The target is a dATP/dGTP diphosphohydrolase N-terminal domain-containing protein: MSLVFAGSYSEITPDQYATPEASLEGRKVGKLPMNLVVEGFPRLKRELARMMQWAAEVKGYLPHDWKKMTVEQFKEAQHRHESKRLLDGPLDDESNLMHLVHEAFNAMAAAEVALTEEAGPR

The starting design is a 63-residue minibinder: MSEKERRRALWIEILEMAQSALSAAIEELKKTGSEEVKEVLEALIGALVIIINVLEEAIEASQ

Here is the predicted structure of the unmutated complex.
Amino acid sequence: MSLVFAGSYSEITPDQYATPEASLEGRKVGKLPMNLVVEGFPRLKRELARMMQWAAEVKGYLPHDWKKMTVEQFKEAQHRHESKRLLDGPLDDESNLMHLVHEAFNAMAAAEVALTEEAGPR
Amino acid sequence: MSEKERRRALWIEILEMAQSALSAAIEELKKTGSEEVKEVLEALIGALVIIINVLEEAIEASQ
């Protein structure tokens, strides 16, 4: 039996879904709350770490290999997890993680790769 | 098709991926009775909303 005393962070957390307010001229939104992103998702970050550990230990991927993948590959992976979730239930039997963790990672990874490529022409 | 239009189309595709995952997470949050699952789903929803906002701004700024 394994008991996890998870997430006992006694932190007063505001609602983090709000968007920044527009600037006076409407051209500039407020500063991005980067610390809320870094500190606001400790449980998701732990789940993503478990997924990356599984990918390395079971699937044989090197760290950050996903950065070499294409948006099409992430989209295909997301569809596979969606199908398994709808047919078989919320937990992936290979990783023991929620399919939705995998689905969210695929969207996040695709976004990261696409945003990185925007910085350069090719 | 221009390079800008190709990148914009790619970002729209990624936005659809994030929106699909967000919709599914919200639906699952309503159904689950597990507090552990709820905590994970709430974290997923928060992160996906941020990603969606970033993508929407990038798409709007691209054209």

The site is mostly helical. It includes the target's stretch from Gly40 to Glu47, a helical face running from Val71 to Arg85, and another from Leu100 to Glu118, with loop residues such as Phe5, Tyr9 and Met98 alongside. Every structure and binding outcome here comes from prediction, and none has been measured. Each mutant is made from the best design so far, the incumbent, and compared with it.

The starting design has no reliably placed pose, so no contacts can be assigned to Leu44 in its second helix. What does Leu44Ile do?

Prediction: The modelled interface improves, and this mutant becomes the incumbent. Binder Ile44 nestles against the target's Leu44, Leu100, Val101 and Ala104. Isoleucine is the same size as leucine but branches closer to the backbone, a shape that may suit this nonpolar patch better.

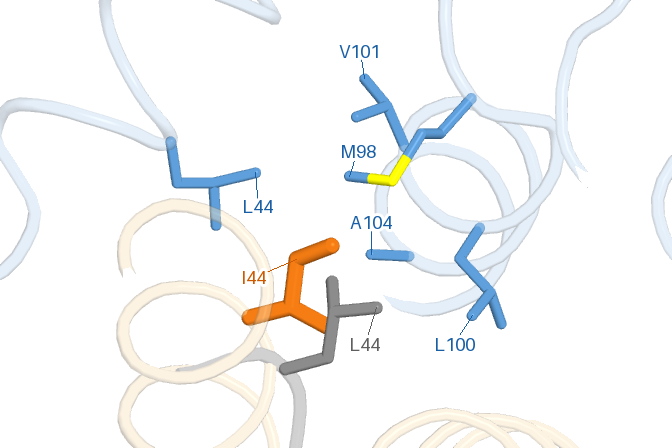
Binder Leu44Ile, with the old side chain in gray, the new one in orange, and target Leu44, Met98, Leu100, Val101 and Ala104 in blue. Here and below, any dashes link polar atoms that lie close in one sampled model; only those that persist from model to model count as bonds in the text.

Also in the binder's second helix, Val40 rests against target Glu47 and Met98, and Val51 against target Met108. How do Val40Ile and Ile51Val fare together, given that position 51 starts out as isoleucine?

Prediction: Predicted affinity is higher, and both swaps are carried forward. Each residue keeps its partners while the binder shifts its pose. Adding a carbon at one position and removing one at the other may let the helix sit more snugly, but neither swap can be credited alone.

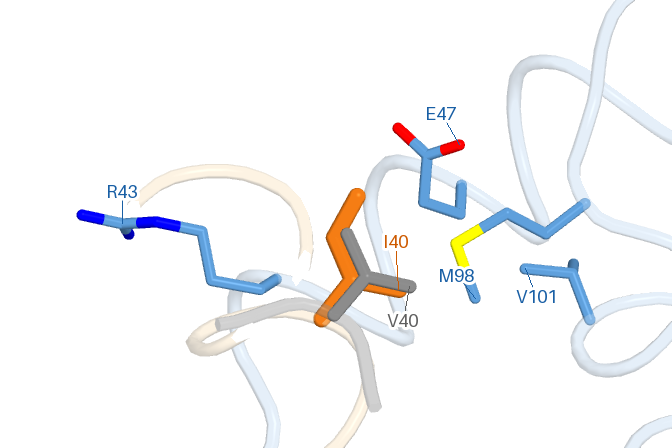
Binder Val40Ile beside target Arg43, Glu47, Met98 and Val101.

Arg6, early in the binder's first helix, has no lasting contact with the target. Does Arg6Lys make a difference?

Prediction: Predicted binding is about the same, and the incumbent stays. Although the pose moves, lysine also finds no steady partner. Trading one positive side chain for another away from the interface probably matters little.

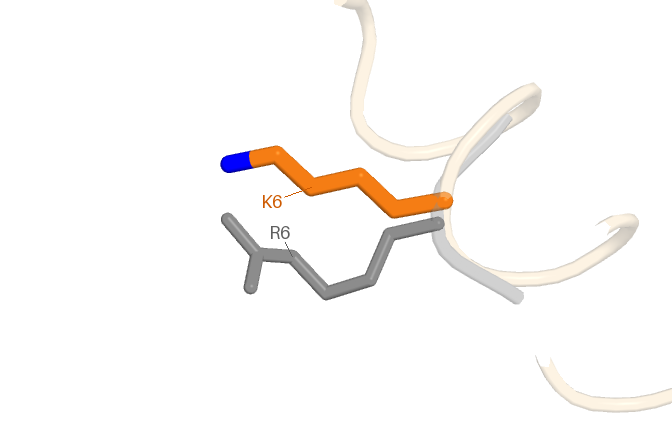
Binder Arg6Lys, with no target residue near enough to be drawn.

Leu48 in the binder's second helix leans on target Ala104. What follows from Leu48Val?

Prediction: This swap is predicted to diminish binding, so leucine is retained. Valine only grazes Ala104, and the pose shifts. Alanine projects very little from the target's helix, so in this design the shorter valine may struggle to span the gap.

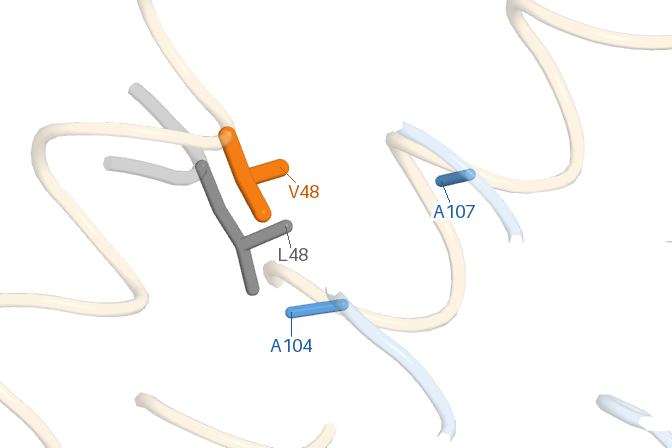
Binder Leu48Val opposite target Ala104 and Ala107.

The binder's Ala43, in the second helix, lies against target Phe41 and Leu44. What happens with Ala43Glu?

Prediction: Predicted binding is far stronger, and the mutant takes over as incumbent. In a shifted pose, Glu43 contacts target Phe41 and Arg43, forms a salt bridge with Arg43, and hydrogen-bonds to the backbone of target Arg43 and Leu44. A carboxylate can accept hydrogen bonds from backbone NH groups, which alanine's methyl cannot do, and this probably anchors the helix.

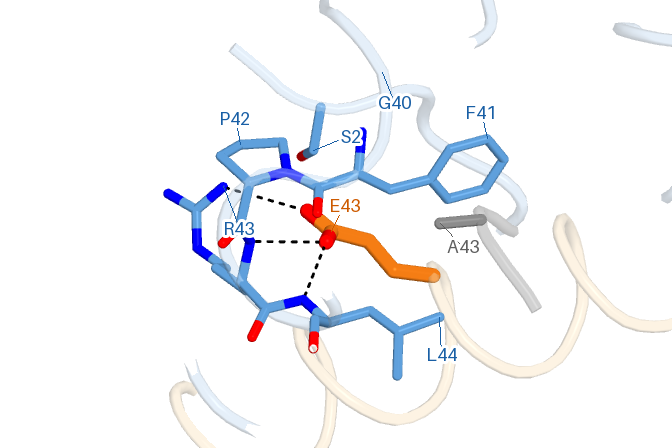
Binder Ala43Glu among target Gly40, Phe41, Pro42, Arg43 and Leu44.

Binder Glu43 now pairs with target Arg43 and bonds to the neighboring backbone. How does Glu43Met, with an uncharged side chain of similar length, compare?

Prediction: The modelled interface deteriorates sharply, and glutamate stays. Methionine lies along target Phe41, Pro42 and Arg43, but the hydrogen bonds and salt bridge are gone. Filling the space is apparently no substitute for the polar interactions.

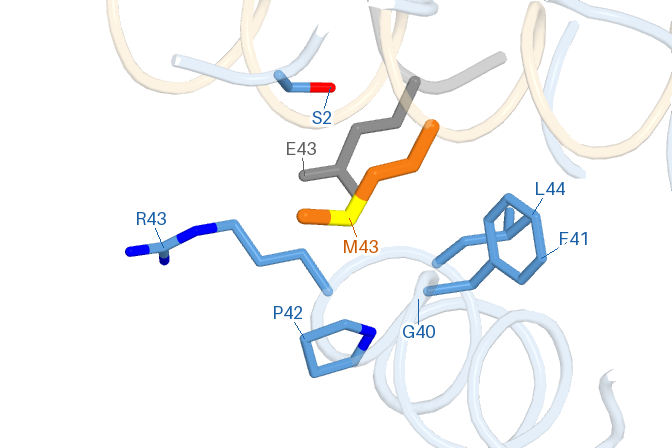
Binder Glu43Met with target Ser2 and the stretch from Gly40 to Leu44.

In the binder's first helix, Arg7 touches target Glu118 and Glu28 touches target Leu100. What is the effect of combining Arg7Met with Glu28Ser?

Prediction: Predicted affinity is essentially unchanged, and neither swap is kept. Met7 still meets Glu118, while the small Ser28 scarcely reaches Leu100. Elsewhere, binder Glu43 loses its salt bridge to target Arg43. Unless the changes offset each other, this suggests that the salt bridge is not the main contribution of Glu43.

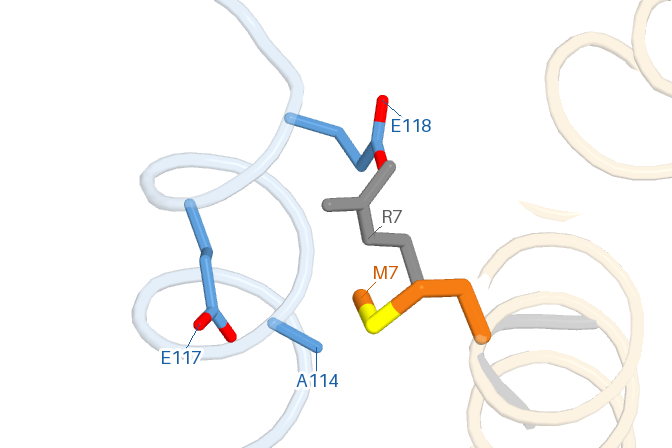
Binder Arg7Met near target Ala114, Glu117 and Glu118.

Ile45 in the binder's second helix just brushes target Phe5. What comes of trimming it with Ile45Ala?

Prediction: The modelled interface is about as good as before, and the incumbent stands. Alanine makes only a glancing contact, now with target Ile12. The larger side chain seems to contribute little to the interface.

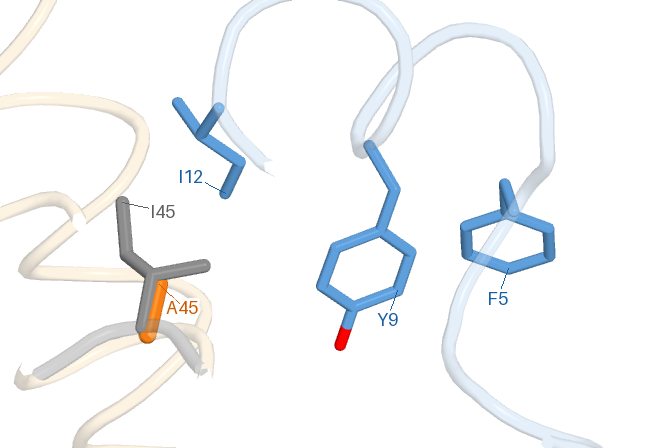
Binder Ile45Ala with target Phe5, Tyr9 and Ile12.

Binder Glu43 engages target Phe41, Arg43 and Leu44, and one helical turn along, binder Ala47 also touches Phe41. How does a mutant with Glu43Trp and Ala47Ile fare?

Prediction: Predicted affinity is much lower, and the pair is dropped. Trp43 rests on target Arg43 and Leu44 without the hydrogen bonds or salt bridge, and Ile47 meets target Leu44 and Met108. Binder Ile40 loses target Glu47, and binder Glu13 is no longer close to the like charge of target Glu72. Losing the carboxylate is a likely cause, as with methionine, though the part played by Ile47 cannot be separated.

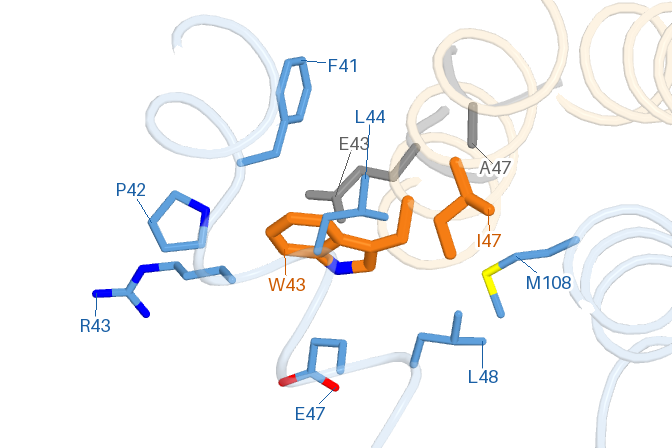
Binder Glu43Trp and Ala47Ile amid target Phe41, Arg43, Leu44, Glu47 and Met108.

Glutamate at binder position 43 reaches both the side chain of target Arg43 and the nearby backbone. What if Glu43Asp shortens it by one carbon?

Prediction: Predicted binding holds roughly level, and the incumbent keeps glutamate. Aspartate touches target Phe41, Arg43 and Leu44 and preserves the backbone hydrogen bonds, but makes no salt bridge. Binder Ile44 also picks up a contact with target Leu44. The backbone bonds are what both acids have and alanine, methionine and tryptophan lack, so they are probably the key feature.

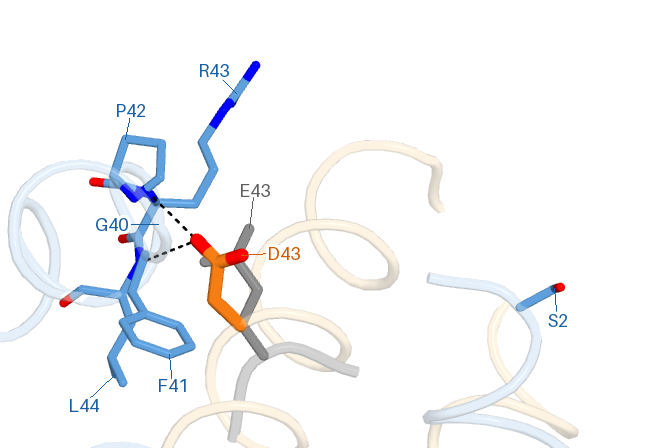
Binder Glu43Asp next to target Gly40, Phe41, Pro42, Arg43 and Leu44.

Leu22 in the binder's first helix sits against target Tyr9. What does the aromatic swap Leu22Phe bring?

Prediction: There is little change in predicted affinity, and leucine remains. Phe22 contacts target Tyr17 instead, while binder Ala21 gains target Glu103 and binder Ile52 gains target Pro14. The contacts do not explain why these additions yield no benefit.

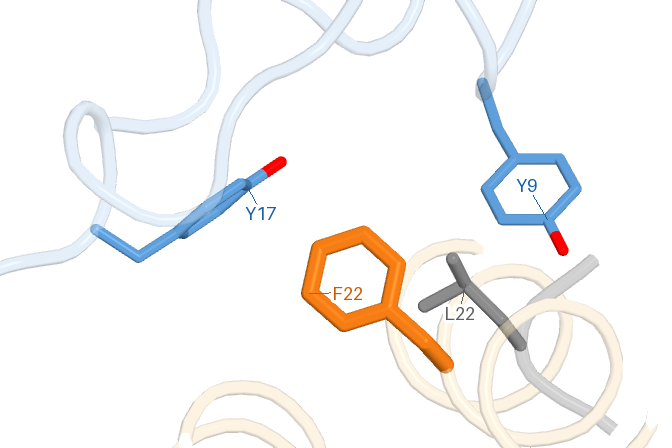
Binder Leu22Phe with target Tyr9 and Tyr17.

In the incumbent's second helix, Leu48 meets target Ala104 and Asn53 meets target Pro14. What results when Leu48Val is paired with Asn53Glu?

Prediction: The modelled interface neither improves nor deteriorates appreciably, so the incumbent is unchanged. Glu53 has no steady partner, but Val48 this time sits properly against Ala104. Whether valine reaches may depend on the pose, which has shifted with Ala43Glu. With Asn53Glu also present, the reason for the difference from the earlier valine mutant remains uncertain.

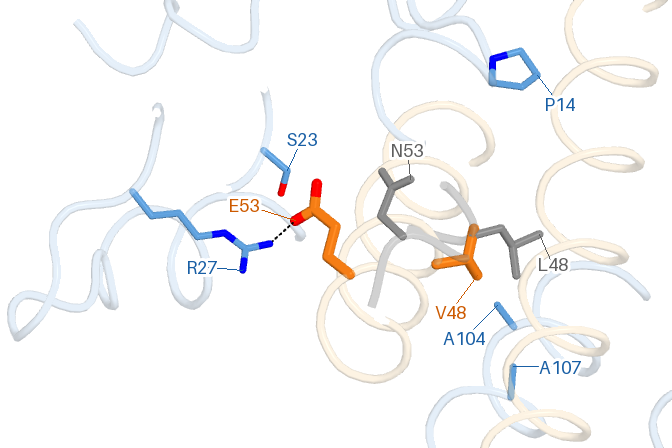
Binder Asn53Glu and Leu48Val with target Pro14, Ser23, Arg27, Ala104 and Ala107.

Gly46 in the binder's second helix makes only faint contact with target Phe41. Does Gly46Gln alter the picture?

Prediction: Predicted binding is much the same, and the swap is not adopted. Glutamine does settle against Phe41, and it generally favors a helix more than glycine does. The extra contact may be redundant, since binder Glu43, Ala47 and Ile50 already touch that residue.

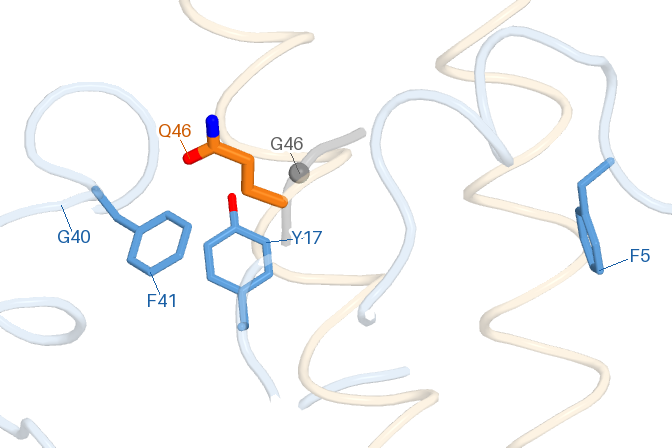
Binder Gly46Gln near target Phe5, Tyr17, Gly40 and Phe41.

Glu13 in the binder's first helix forms a salt bridge with target Lys75 and lies near the like charge of target Glu72. How does Glu13Leu compare?

Prediction: Predicted affinity hardly moves, and glutamate is retained. Leucine rests against target Val71 and Lys75. The swap removes an attraction and a repulsion while adding nonpolar contact, and these effects plausibly cancel.

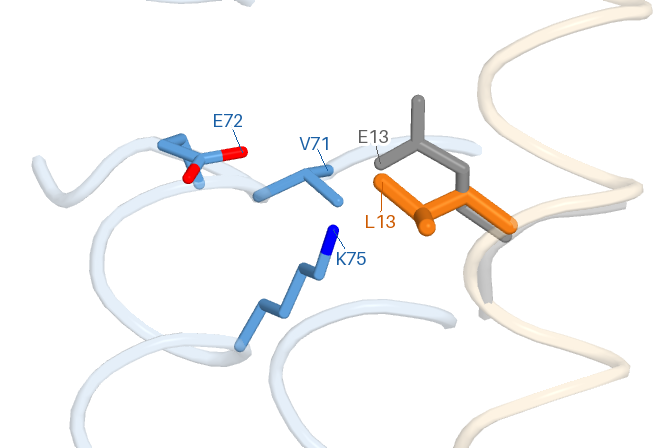
Binder Glu13Leu beside target Val71, Glu72 and Lys75.

Glu57, toward the end of the binder's second helix, has no consistent partner on the target. What does Glu57Leu do?

Prediction: The swap is predicted to leave binding about where it is, and the incumbent holds. Leucine likewise makes no stable contact, so its nonpolar surface presumably has little to bury itself against.

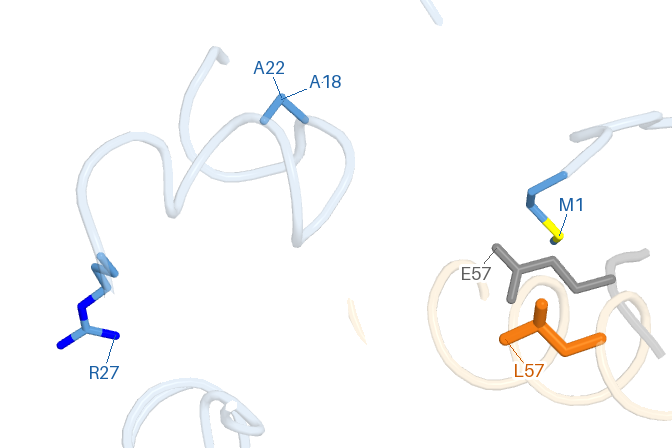
Binder Glu57Leu with target Met1, Ala18, Ala22 and Arg27.

Binder Leu48 still faces target Ala104. What happens when Leu48Arg puts a longer, positive side chain there?

Prediction: Predicted binding is far weaker, and leucine stays. Arginine hydrogen-bonds to target Gln78 and the backbone of target Glu103, but gives up the packing against Ala104. Binder Val51 loses target Met108, although binder Ile44 gains target Leu44. The new bonds probably cannot repay the cost of fitting a bulky, charged group into a largely nonpolar part of the interface.

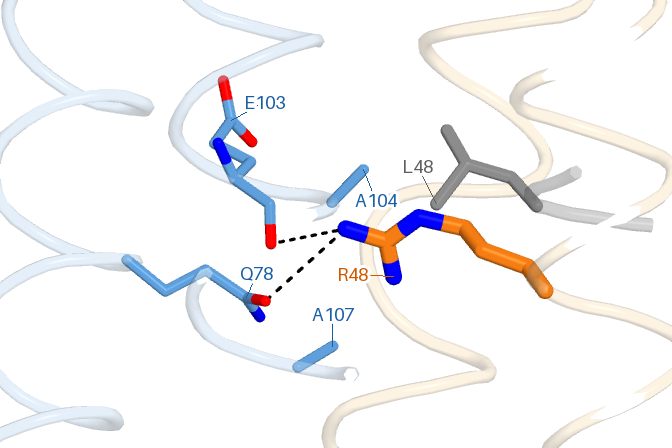
Binder Leu48Arg among target Gln78, Glu103, Ala104 and Ala107.

Met17 in the binder's first helix contacts target Phe74, Lys75, Gln78, Asn106, Ala107 and Ala110, and its backbone hydrogen-bonds to Gln78. How does Met17Tyr fare?

Prediction: The modelled interface deteriorates, and methionine is kept. Tyrosine still touches Lys75, Gln78 and Ala107, but loses Phe74, Asn106, Ala110 and the hydrogen bond. Binder Leu48 also parts from target Ala104, while binder Ile44 gains target Leu44. A rigid ring seems unable to follow the flexible methionine into the space between the target's helices.

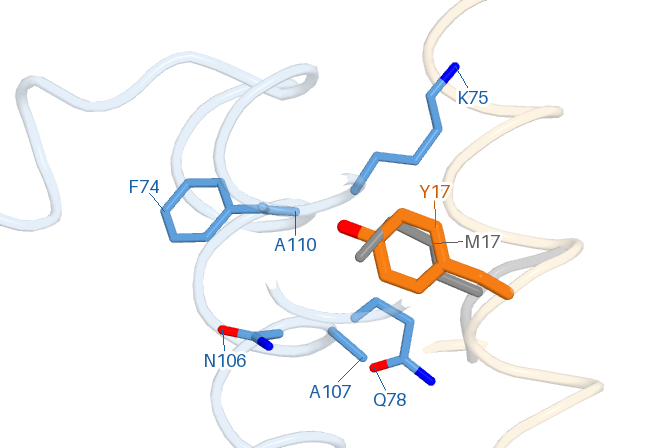
Binder Met17Tyr with target Phe74, Lys75, Gln78, Asn106, Ala107 and Ala110.

The best design overall carries Val40Ile, Ala43Glu, Leu44Ile and Ile51Val: MSEKERRRALWIEILEMAQSALSAAIEELKKTGSEEVKEILEEIIGALVIVINVLEEAIEASQ

Its predicted binding is far stronger than that of the starting design, and its interface is modelled with confidence.

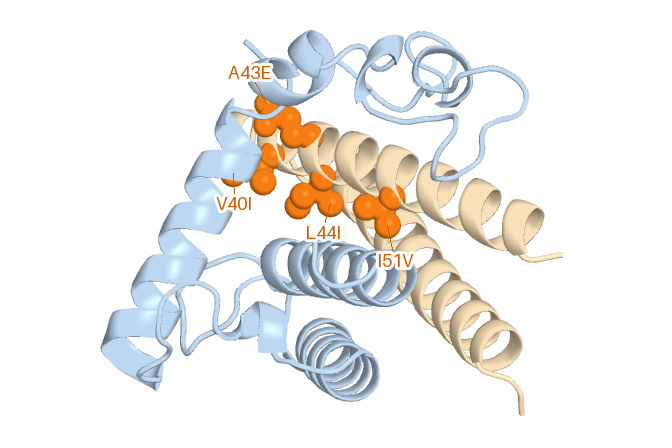
The whole final complex, with the target in pale blue, the binder in pale orange, and the side chains that differ from the start as orange spheres.

Against this target, the predictions most clearly favor an acidic side chain at binder position 43, placed to hydrogen-bond with the backbone of target Arg43 and Leu44. Glutamate and aspartate serve about equally, and a salt bridge from this position appears dispensable.

Around that anchor, they favor aliphatic side chains of well-matched shape along the binder's second helix. Ile44 fits against target Leu100, Val101 and Ala104. Ile40 and Val51, supported only as a pair, meet target Met98 and Met108 respectively. Leucine is the safer choice at binder position 48, since valine is tolerated in one setting and costly in another. On the first helix, the flexible Met17 is preferred between the target helices bearing Phe74 and Ala107.

The swaps tried at binder positions 6, 7, 13, 22, 28, 45, 46, 53 and 57, some only in combination, leave predicted affinity about level, even where they add contacts. The changes to avoid, by these predictions, are a nonpolar replacement for the acid at position 43, a long charged residue such as arginine at position 48, and a bulky ring such as tyrosine's at position 17.